Researcher: The target is a DUF4248 domain-containing protein from the FCB group.

Target sequence: MIGEINQGNLHLLLPSKVSWLASMLVEYKGLSIVDAIKKVYASNLYKKLKIESTKTWHLGPVALYQELESELT

Starting nanobody, numbered sequentially along the chain: QLQLQESGPGLVKPSETLSLTCTVSGGSVSNRYDLWGWIRQPPGKGLEWIGHIFYGRITLYNPSLENRVTISVDTSKNQFSLKLSSVTAADTAVYYCARSEMYEYHSLHRGQGTLVTVSS

Structure prediction before any mutation:
Amino acid sequence: MIGEINQGNLHLLLPSKVSWLASMLVEYKGLSIVDAIKKVYASNLYKKLKIESTKTWHLGPVALYQELESELT
Amino acid sequence: QLQLQESGPGLVKPSETLSLTCTVSGGSVSNRYDLWGWIRQPPGKGLEWIGHIFYGRITLYNPSLENRVTISVDTSKNQFSLKLSSVTAADTAVYYCARSEMYEYHSLHRGQGTLVTVSS
């Protein structure tokens, strides 16, 4: 387990969150995995997620997906 | 209890391929809700994420390395592996295999690490 999360080590958590979000887009929205990954990286959610001070990385998987889904409408 | 153990050569010549294996016990590499991956720490520097595989077939790689890296799974041995081609001295680091759980807030379980030195 990595220690205290800060801007210098947040990048270690992001890939799993991207993979998780992409998997949910595939399952619930029927996207290809490639398109799902592109959609996650292009999202406003990801822009916030990569900035430690937004505390967006604290959100659980369901909350993250709900925010992503809300910007796709 | 989950255990991850890195294995492979500790010395690799420049331009060759770095190859490491992670042996998993106390869990299954085929679990669809796990991400199996690699991170590294060059001497005196911070941790760098290399990549991971999930569903046993879908990979996500660090863009700075993606043209040189392959991660694969051997379910019969309950192992996953790293191949990093065309290595240079910049690839000298302690390499850790790691597991993340898809539904855990910020889980990252890693092995003890193995030093790989790139040198003539």

Modeller: Every structure and binding outcome here is a computed prediction, not a measurement.

Researcher: In the first trial, do the nanobody mutations L35A and S100D sacrifice binding strength?

Modeller: No, predicted strength improves. In CDR1, L35 rests against target S16, which alanine hardly reaches. In CDR3, S100 only grazes that serine, whereas aspartate packs against it and forms a hydrogen bond. Binder Y33 also gains contact with target W20. Neither mutation can be credited alone, and both enter the baseline, the best design so far.

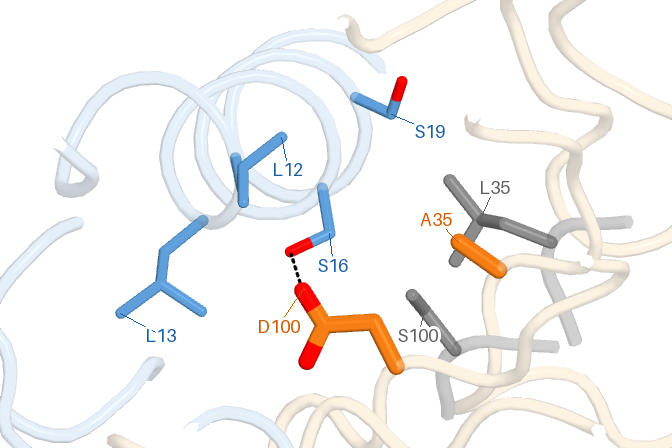
L35A and S100D near target L12, L13, S16 and S19, with old side chains gray, new ones orange and target residues blue. Here and below, any dashes link polar atoms that lie close in one sampled model; some don't hold up in repeat predictions, and the text doesn't count them.

Researcher: Tell me if L60M compromises binding.

Modeller: Yes, predicted binding is compromised. In CDR2, L60 sits against a hydrophobic patch of target P15, V18 and I37. Methionine keeps V18 but trades the others for target S19 and Y41. Branched leucine probably fits the patch better than a longer, flexible chain, and it stays.

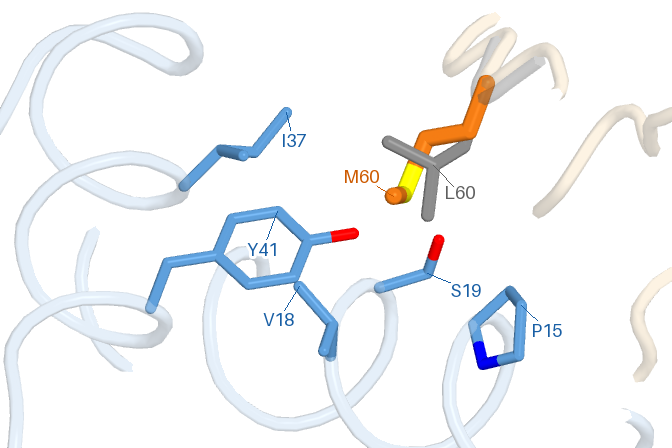
L60M beside target P15, V18, S19, I37 and Y41.

Researcher: Assess whether D100I with Y105H damages binding to the target.

Modeller: It does; modelled binding suffers badly. Isoleucine still touches target S16, but its side chain cannot hydrogen bond. Further along CDR3, Y105 lies against target W57 and H58, while histidine finds no lasting contact. Binder R32 also loses its salt bridge to target E27. Either mutation could be responsible, and neither is kept.

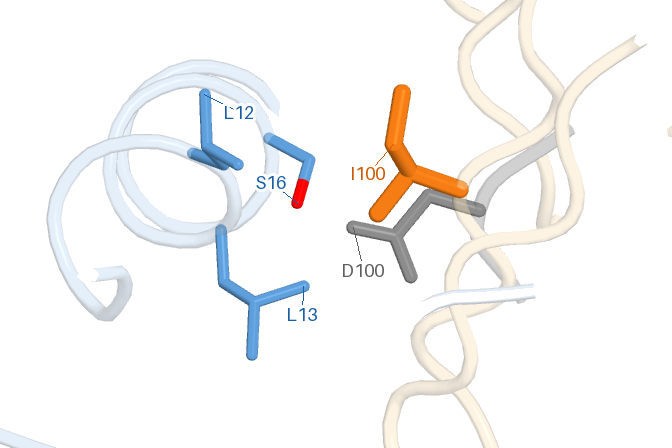
D100I beside target L12, L13 and S16.

Researcher: Categorise E101N: affinity-enhancing, affinity-reducing, or affinity-neutral.

Modeller: Affinity-enhancing, by prediction. The mutation removes a negative charge from CDR3, but neither residue makes steady contact with the target, so the contacts don't explain the gain. N101 joins A35 and D100 in the baseline.

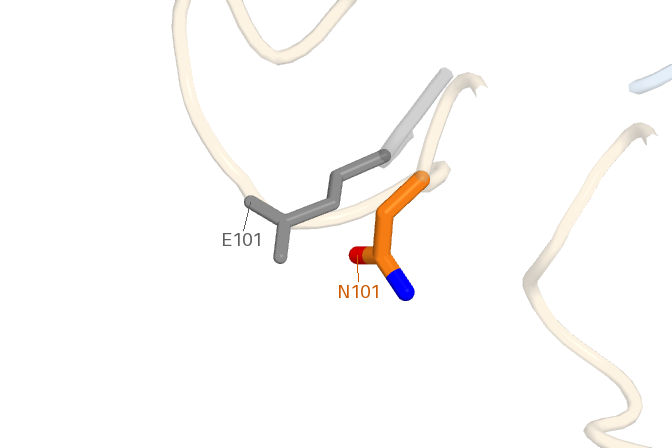
E101N, with no target residue close enough to draw.

Researcher: Do L60Y and Y105L sacrifice binding strength?

Modeller: Yes, a great deal of predicted strength is lost. In the baseline, L60 meets target P15, V18 and I37, and Y105 meets target H58. The variant cannot be placed reliably on the target, so its contacts are unknown. Tyrosine may be too bulky at position 60, but this pair cannot establish that. Both are dropped.

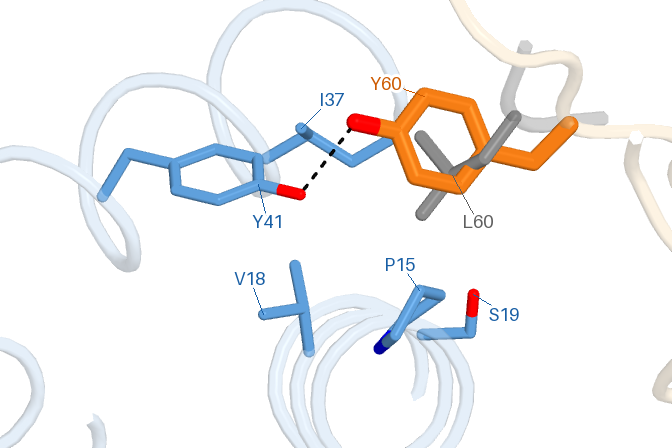
L60Y with target P15, V18, S19, I37 and Y41.

Researcher: Tell me if L60N with L108I compromises binding.

Modeller: Yes, computed binding is severely compromised, and no trustworthy pose emerges. Asparagine would bring a polar amide to the hydrophobic patch that L60 covers. In CDR3, isoleucine would reshape the side chain lying against target I2, L12 and L13. Either could plausibly hurt, and both leucines remain.

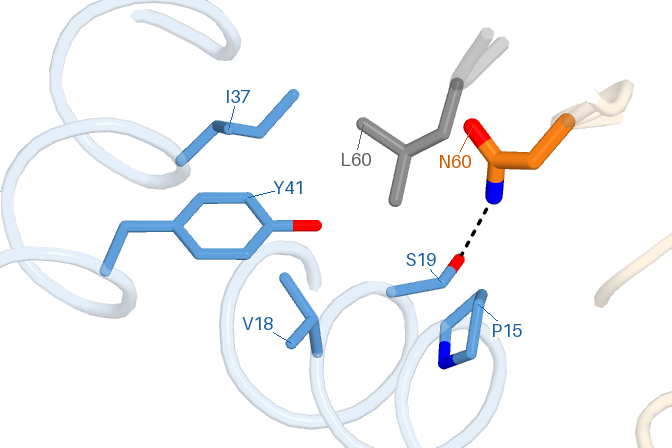
L60N with target P15, V18, S19, I37 and Y41.

Researcher: Assess whether F54L with D100S damages binding.

Modeller: It doesn't; predicted binding improves. In CDR2, F54 touches target S19 and W20, while leucine keeps only S19. Restoring S100 gives up the hydrogen bond to target S16. Meanwhile, binder Y105 gains packing against target W20 and a backbone hydrogen bond to target K17. The smaller side chains may let CDR3 settle differently, though their effects aren't separated. The baseline now carries A35, L54, S100 and N101.

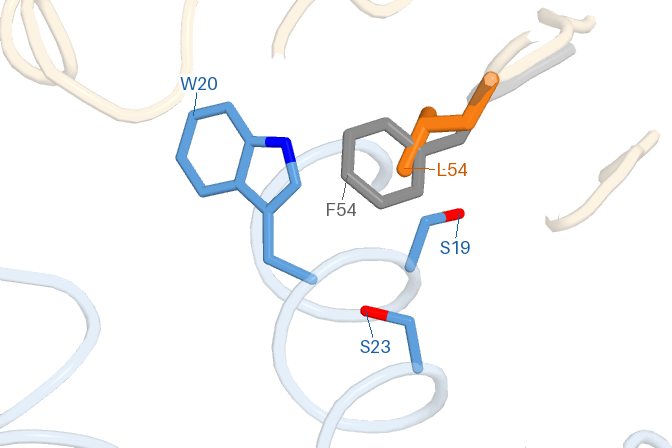
F54L beside target S19, W20 and S23.

Researcher: Categorise S100I with M102P: affinity-enhancing, affinity-reducing, or affinity-neutral.

Modeller: Strongly affinity-reducing in the model. M102 in CDR3 reaches target W20, M24 and P61, whereas proline only brushes target S16 and K17. Isoleucine adds packing against S16, but binder Y105 loses its hold on target K17, W20 and L59. Proline's short, rigid ring may disturb the loop, although isoleucine could share the blame. Neither is kept.

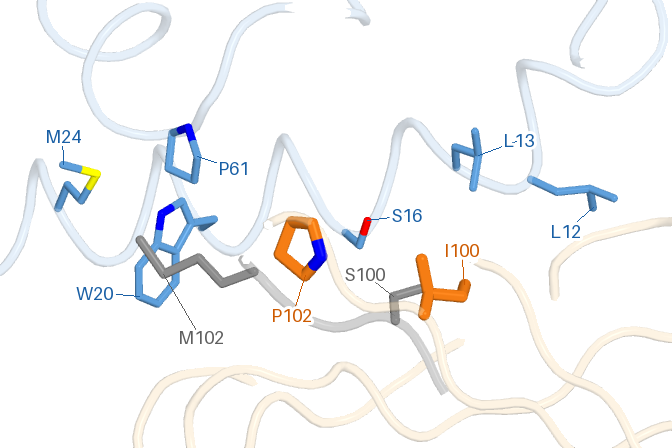
S100I and M102P among target L12, L13, S16, W20, M24 and P61.

Researcher: Does Y105S sacrifice binding strength?

Modeller: Yes, predicted strength is sacrificed. Serine preserves the backbone hydrogen bond to target K17 but loses tyrosine's packing against target W20, L59, G60 and P61. As this is the only mutation, it suggests that the ring's broad surface matters beyond the backbone bond. Y105 stays.

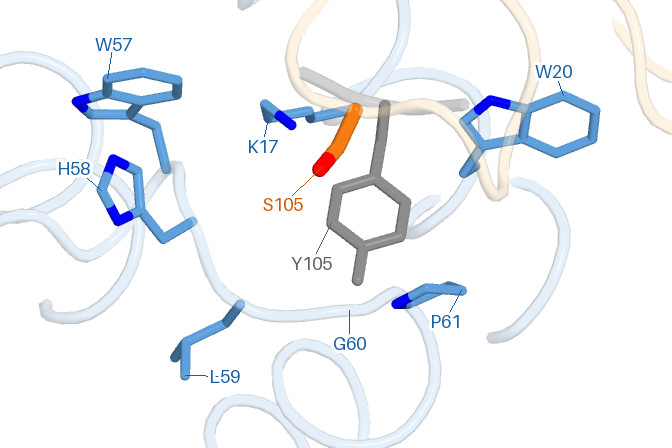
Y105S beside target K17, W20 and W57 through P61.

Researcher: Tell me if Y33F with A35Y compromises binding.

Modeller: Yes, modelled binding is heavily compromised. In CDR1, phenylalanine loses the faint contact Y33 has with target W20. Tyrosine at 35 presses against target S16 and S19, where alanine hardly touches S16. Binder L54, M102 and Y105 all lose contacts, so the added bulk may displace them, though the lost hydroxyl at 33 could also count. The baseline stands.

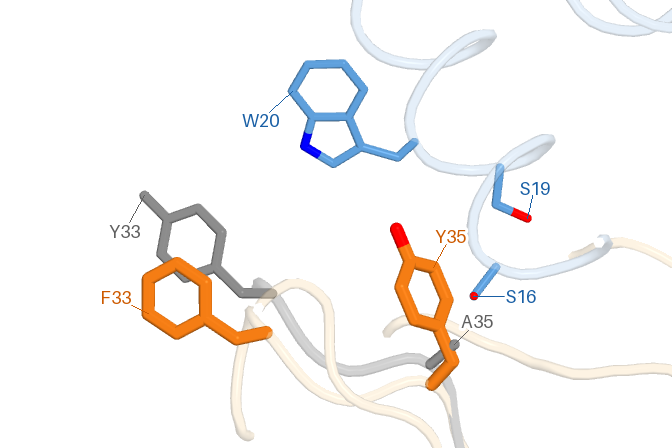
Y33F and A35Y near target S16, S19 and W20.

Researcher: Assess whether A35I with G56N damages binding.

Modeller: It doesn't; predicted binding is stable. Isoleucine extends beyond alanine to meet target S16 and W20, and binder S100 gains a hydrogen bond to S16. Binder H52 and I58 lose packing against target S16 and S19 respectively, perhaps offsetting those gains. Position 56 in CDR2 has no steady contact either way. Neither mutation is adopted.

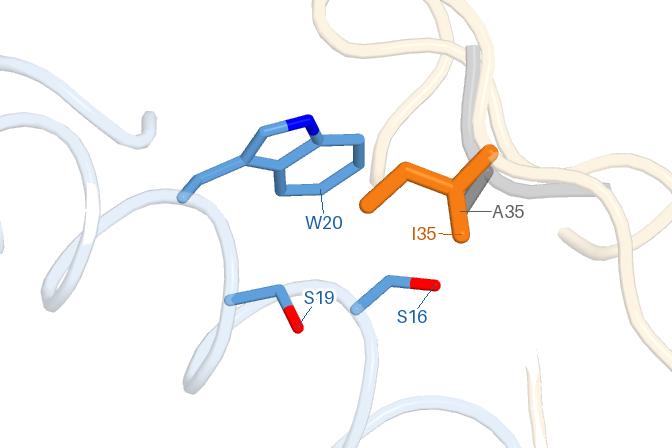
A35I beside target S16, S19 and W20.

Researcher: Categorise N101G with S107L: affinity-enhancing, affinity-reducing, or affinity-neutral.

Modeller: Affinity-reducing, by a large predicted margin. Glycine grazes target W20 just as asparagine does. S107, also in CDR3, skims target L13, while leucine lies against target M1. These contacts don't account for the drop. Glycine might loosen the loop, but that is conjecture. Both are discarded.

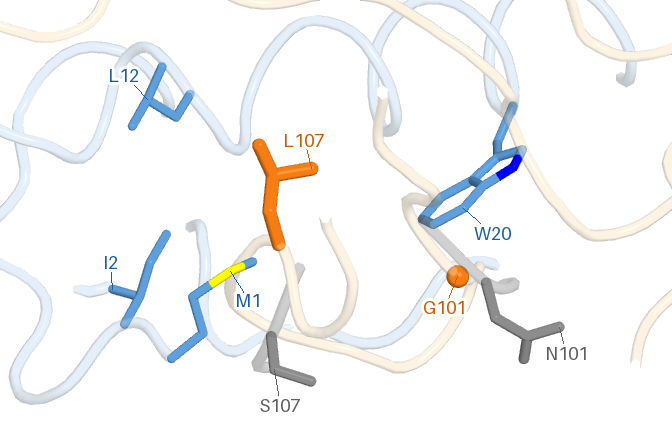
N101G and S107L near target M1, I2, L12 and W20, with the old binder laid onto the new pose.

Researcher: Does Y33K sacrifice binding strength?

Modeller: No, computed strength is preserved. Tyrosine's glancing contact with target W20 gives way to a backbone hydrogen bond with that residue, and binder S100 also gains packing there. Position 33 apparently doesn't need a ring, but without a gain the baseline keeps Y33.

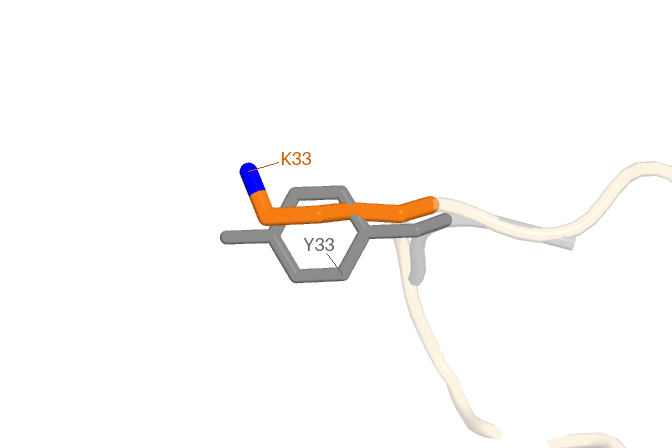
Y33K, with no target residue close enough to draw.

Researcher: Tell me if I58L with Y105H compromises binding.

Modeller: No, predicted binding is intact. At 58 in CDR2, leucine keeps target S19 and S23 and exchanges target A22 for I33. Histidine retains tyrosine's backbone bond to target K17 and its packing against target W20 and G60. It also hydrogen bonds to the backbone of target H58 and L59, which may make up for its smaller ring. The baseline is unchanged.

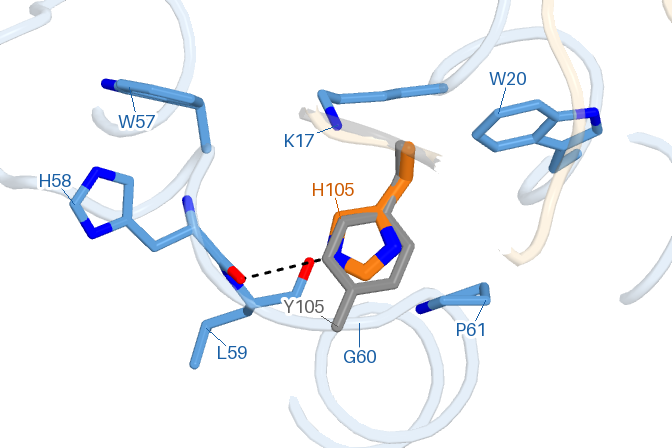
Y105H beside target K17, W20 and W57 through P61.

Researcher: Assess whether L54V with N101L damages binding.

Modeller: It does; modelled binding suffers. The shorter valine scarcely reaches target S19, which L54 rests against, and leucine at 101 loses asparagine's light touch on target W20. Binder Y105 shifts from target W20 and L59 toward W57 and H58, and binder M102 loses target P61. That rearrangement may be the cost, but it can't be assigned to one mutation. Neither is kept.

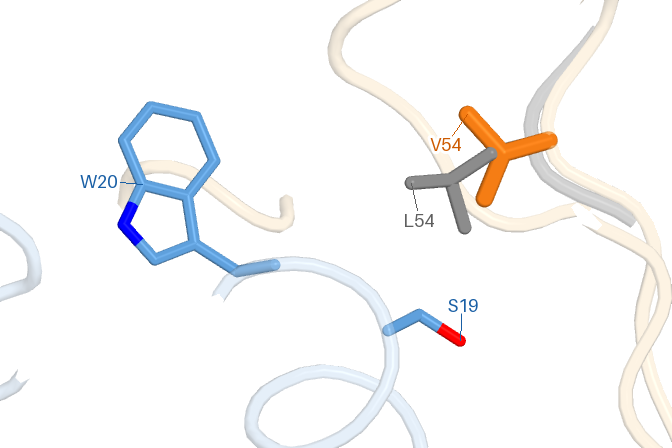
L54V beside target S19 and W20.

Researcher: Categorise I58L alone: affinity-enhancing, affinity-reducing, or affinity-neutral.

Modeller: Affinity-neutral, by prediction. Isoleucine covers target S19, A22 and S23, while leucine covers target S19 and I33, apparently an even trade. This also suggests that Y105H costs little when paired with it. I58 stays.

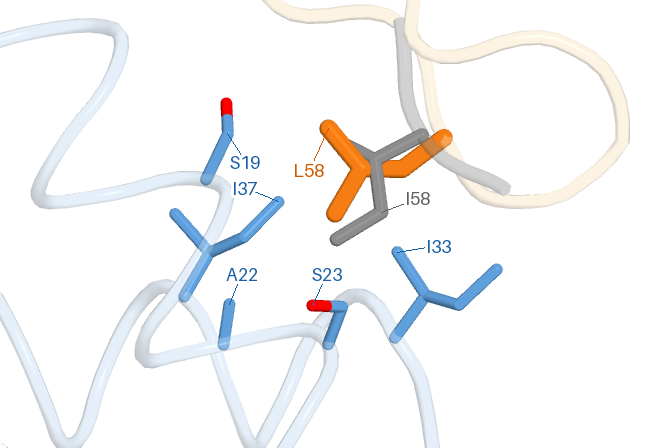
I58L among target S19, A22, S23, I33 and I37.

Researcher: Does N101H sacrifice binding strength?

Modeller: No, predicted strength is preserved. Histidine brushes target W20 much as asparagine does, and binder L54 loses its contact with target S19 at no evident cost. N101 stays.

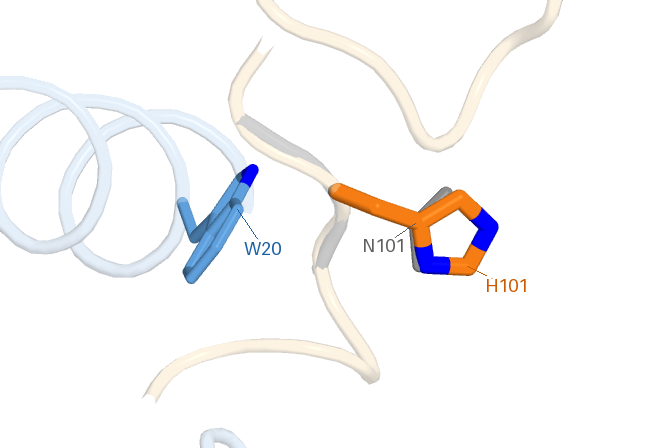
N101H beside target W20.

Researcher: Tell me if I58P with Y105T compromises binding.

Modeller: Yes, predicted binding falls sharply, and the pose is too uncertain to assign contacts. Proline could distort CDR2 where I58 meets target S19, A22 and S23. Threonine lacks the ring that Y105 lays against target W20 and L59 through P61. Both explanations are inferences, and the baseline stands.

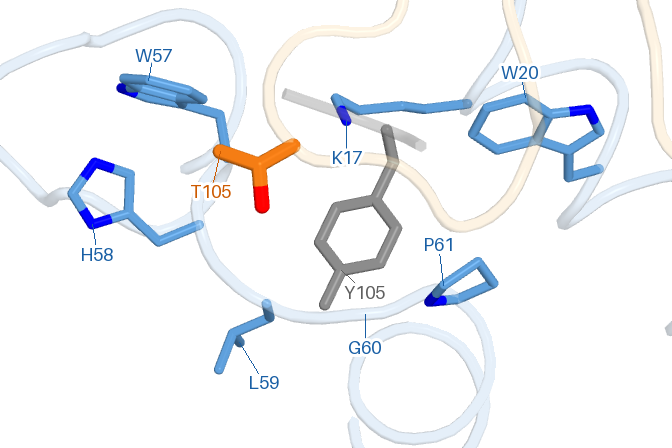
Y105T near target K17, W20 and W57 through P61, with the variant laid onto the earlier design's pose.

Researcher: Which design ranks best overall?

Modeller: The one carrying L35A, F54L and E101N, which is predicted to bind far better than the start and has a confidently modelled interface.

Its sequence: QLQLQESGPGLVKPSETLSLTCTVSGGSVSNRYDAWGWIRQPPGKGLEWIGHILYGRITLYNPSLENRVTISVDTSKNQFSLKLSSVTAADTAVYYCARSNMYEYHSLHRGQGTLVTVSS

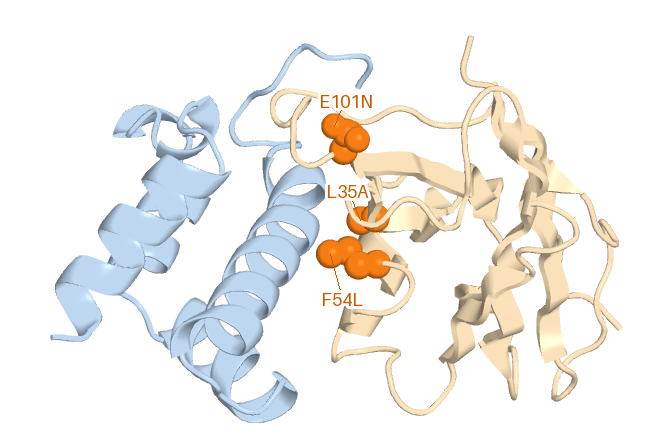
The whole complex, with the target pale blue, the binder pale orange and the side chains from L35A, F54L and E101N as orange spheres.

Researcher: What does this target want from a binder?

Modeller: The predictions favor leucine at binder position 60 against target P15, V18 and I37, with leucine at 54 and isoleucine or leucine at 58 beside target S19. In CDR3 they favor methionine at 102 and a ring, tyrosine or histidine, at 105, both against target W20 and the nearby L59 to P61 stretch. Binder L47, W49, H52 and H106 complete the interface but are never varied. Alanine or isoleucine suits 35, serine or aspartate suits 100, and asparagine or histidine suits 101.

The predictions disfavor methionine at 60, glutamate at 101 and serine at 105. On the weaker evidence of paired mutations, they also argue against tyrosine at 35, asparagine or tyrosine at 60, isoleucine at 100, and proline at 58 or 102.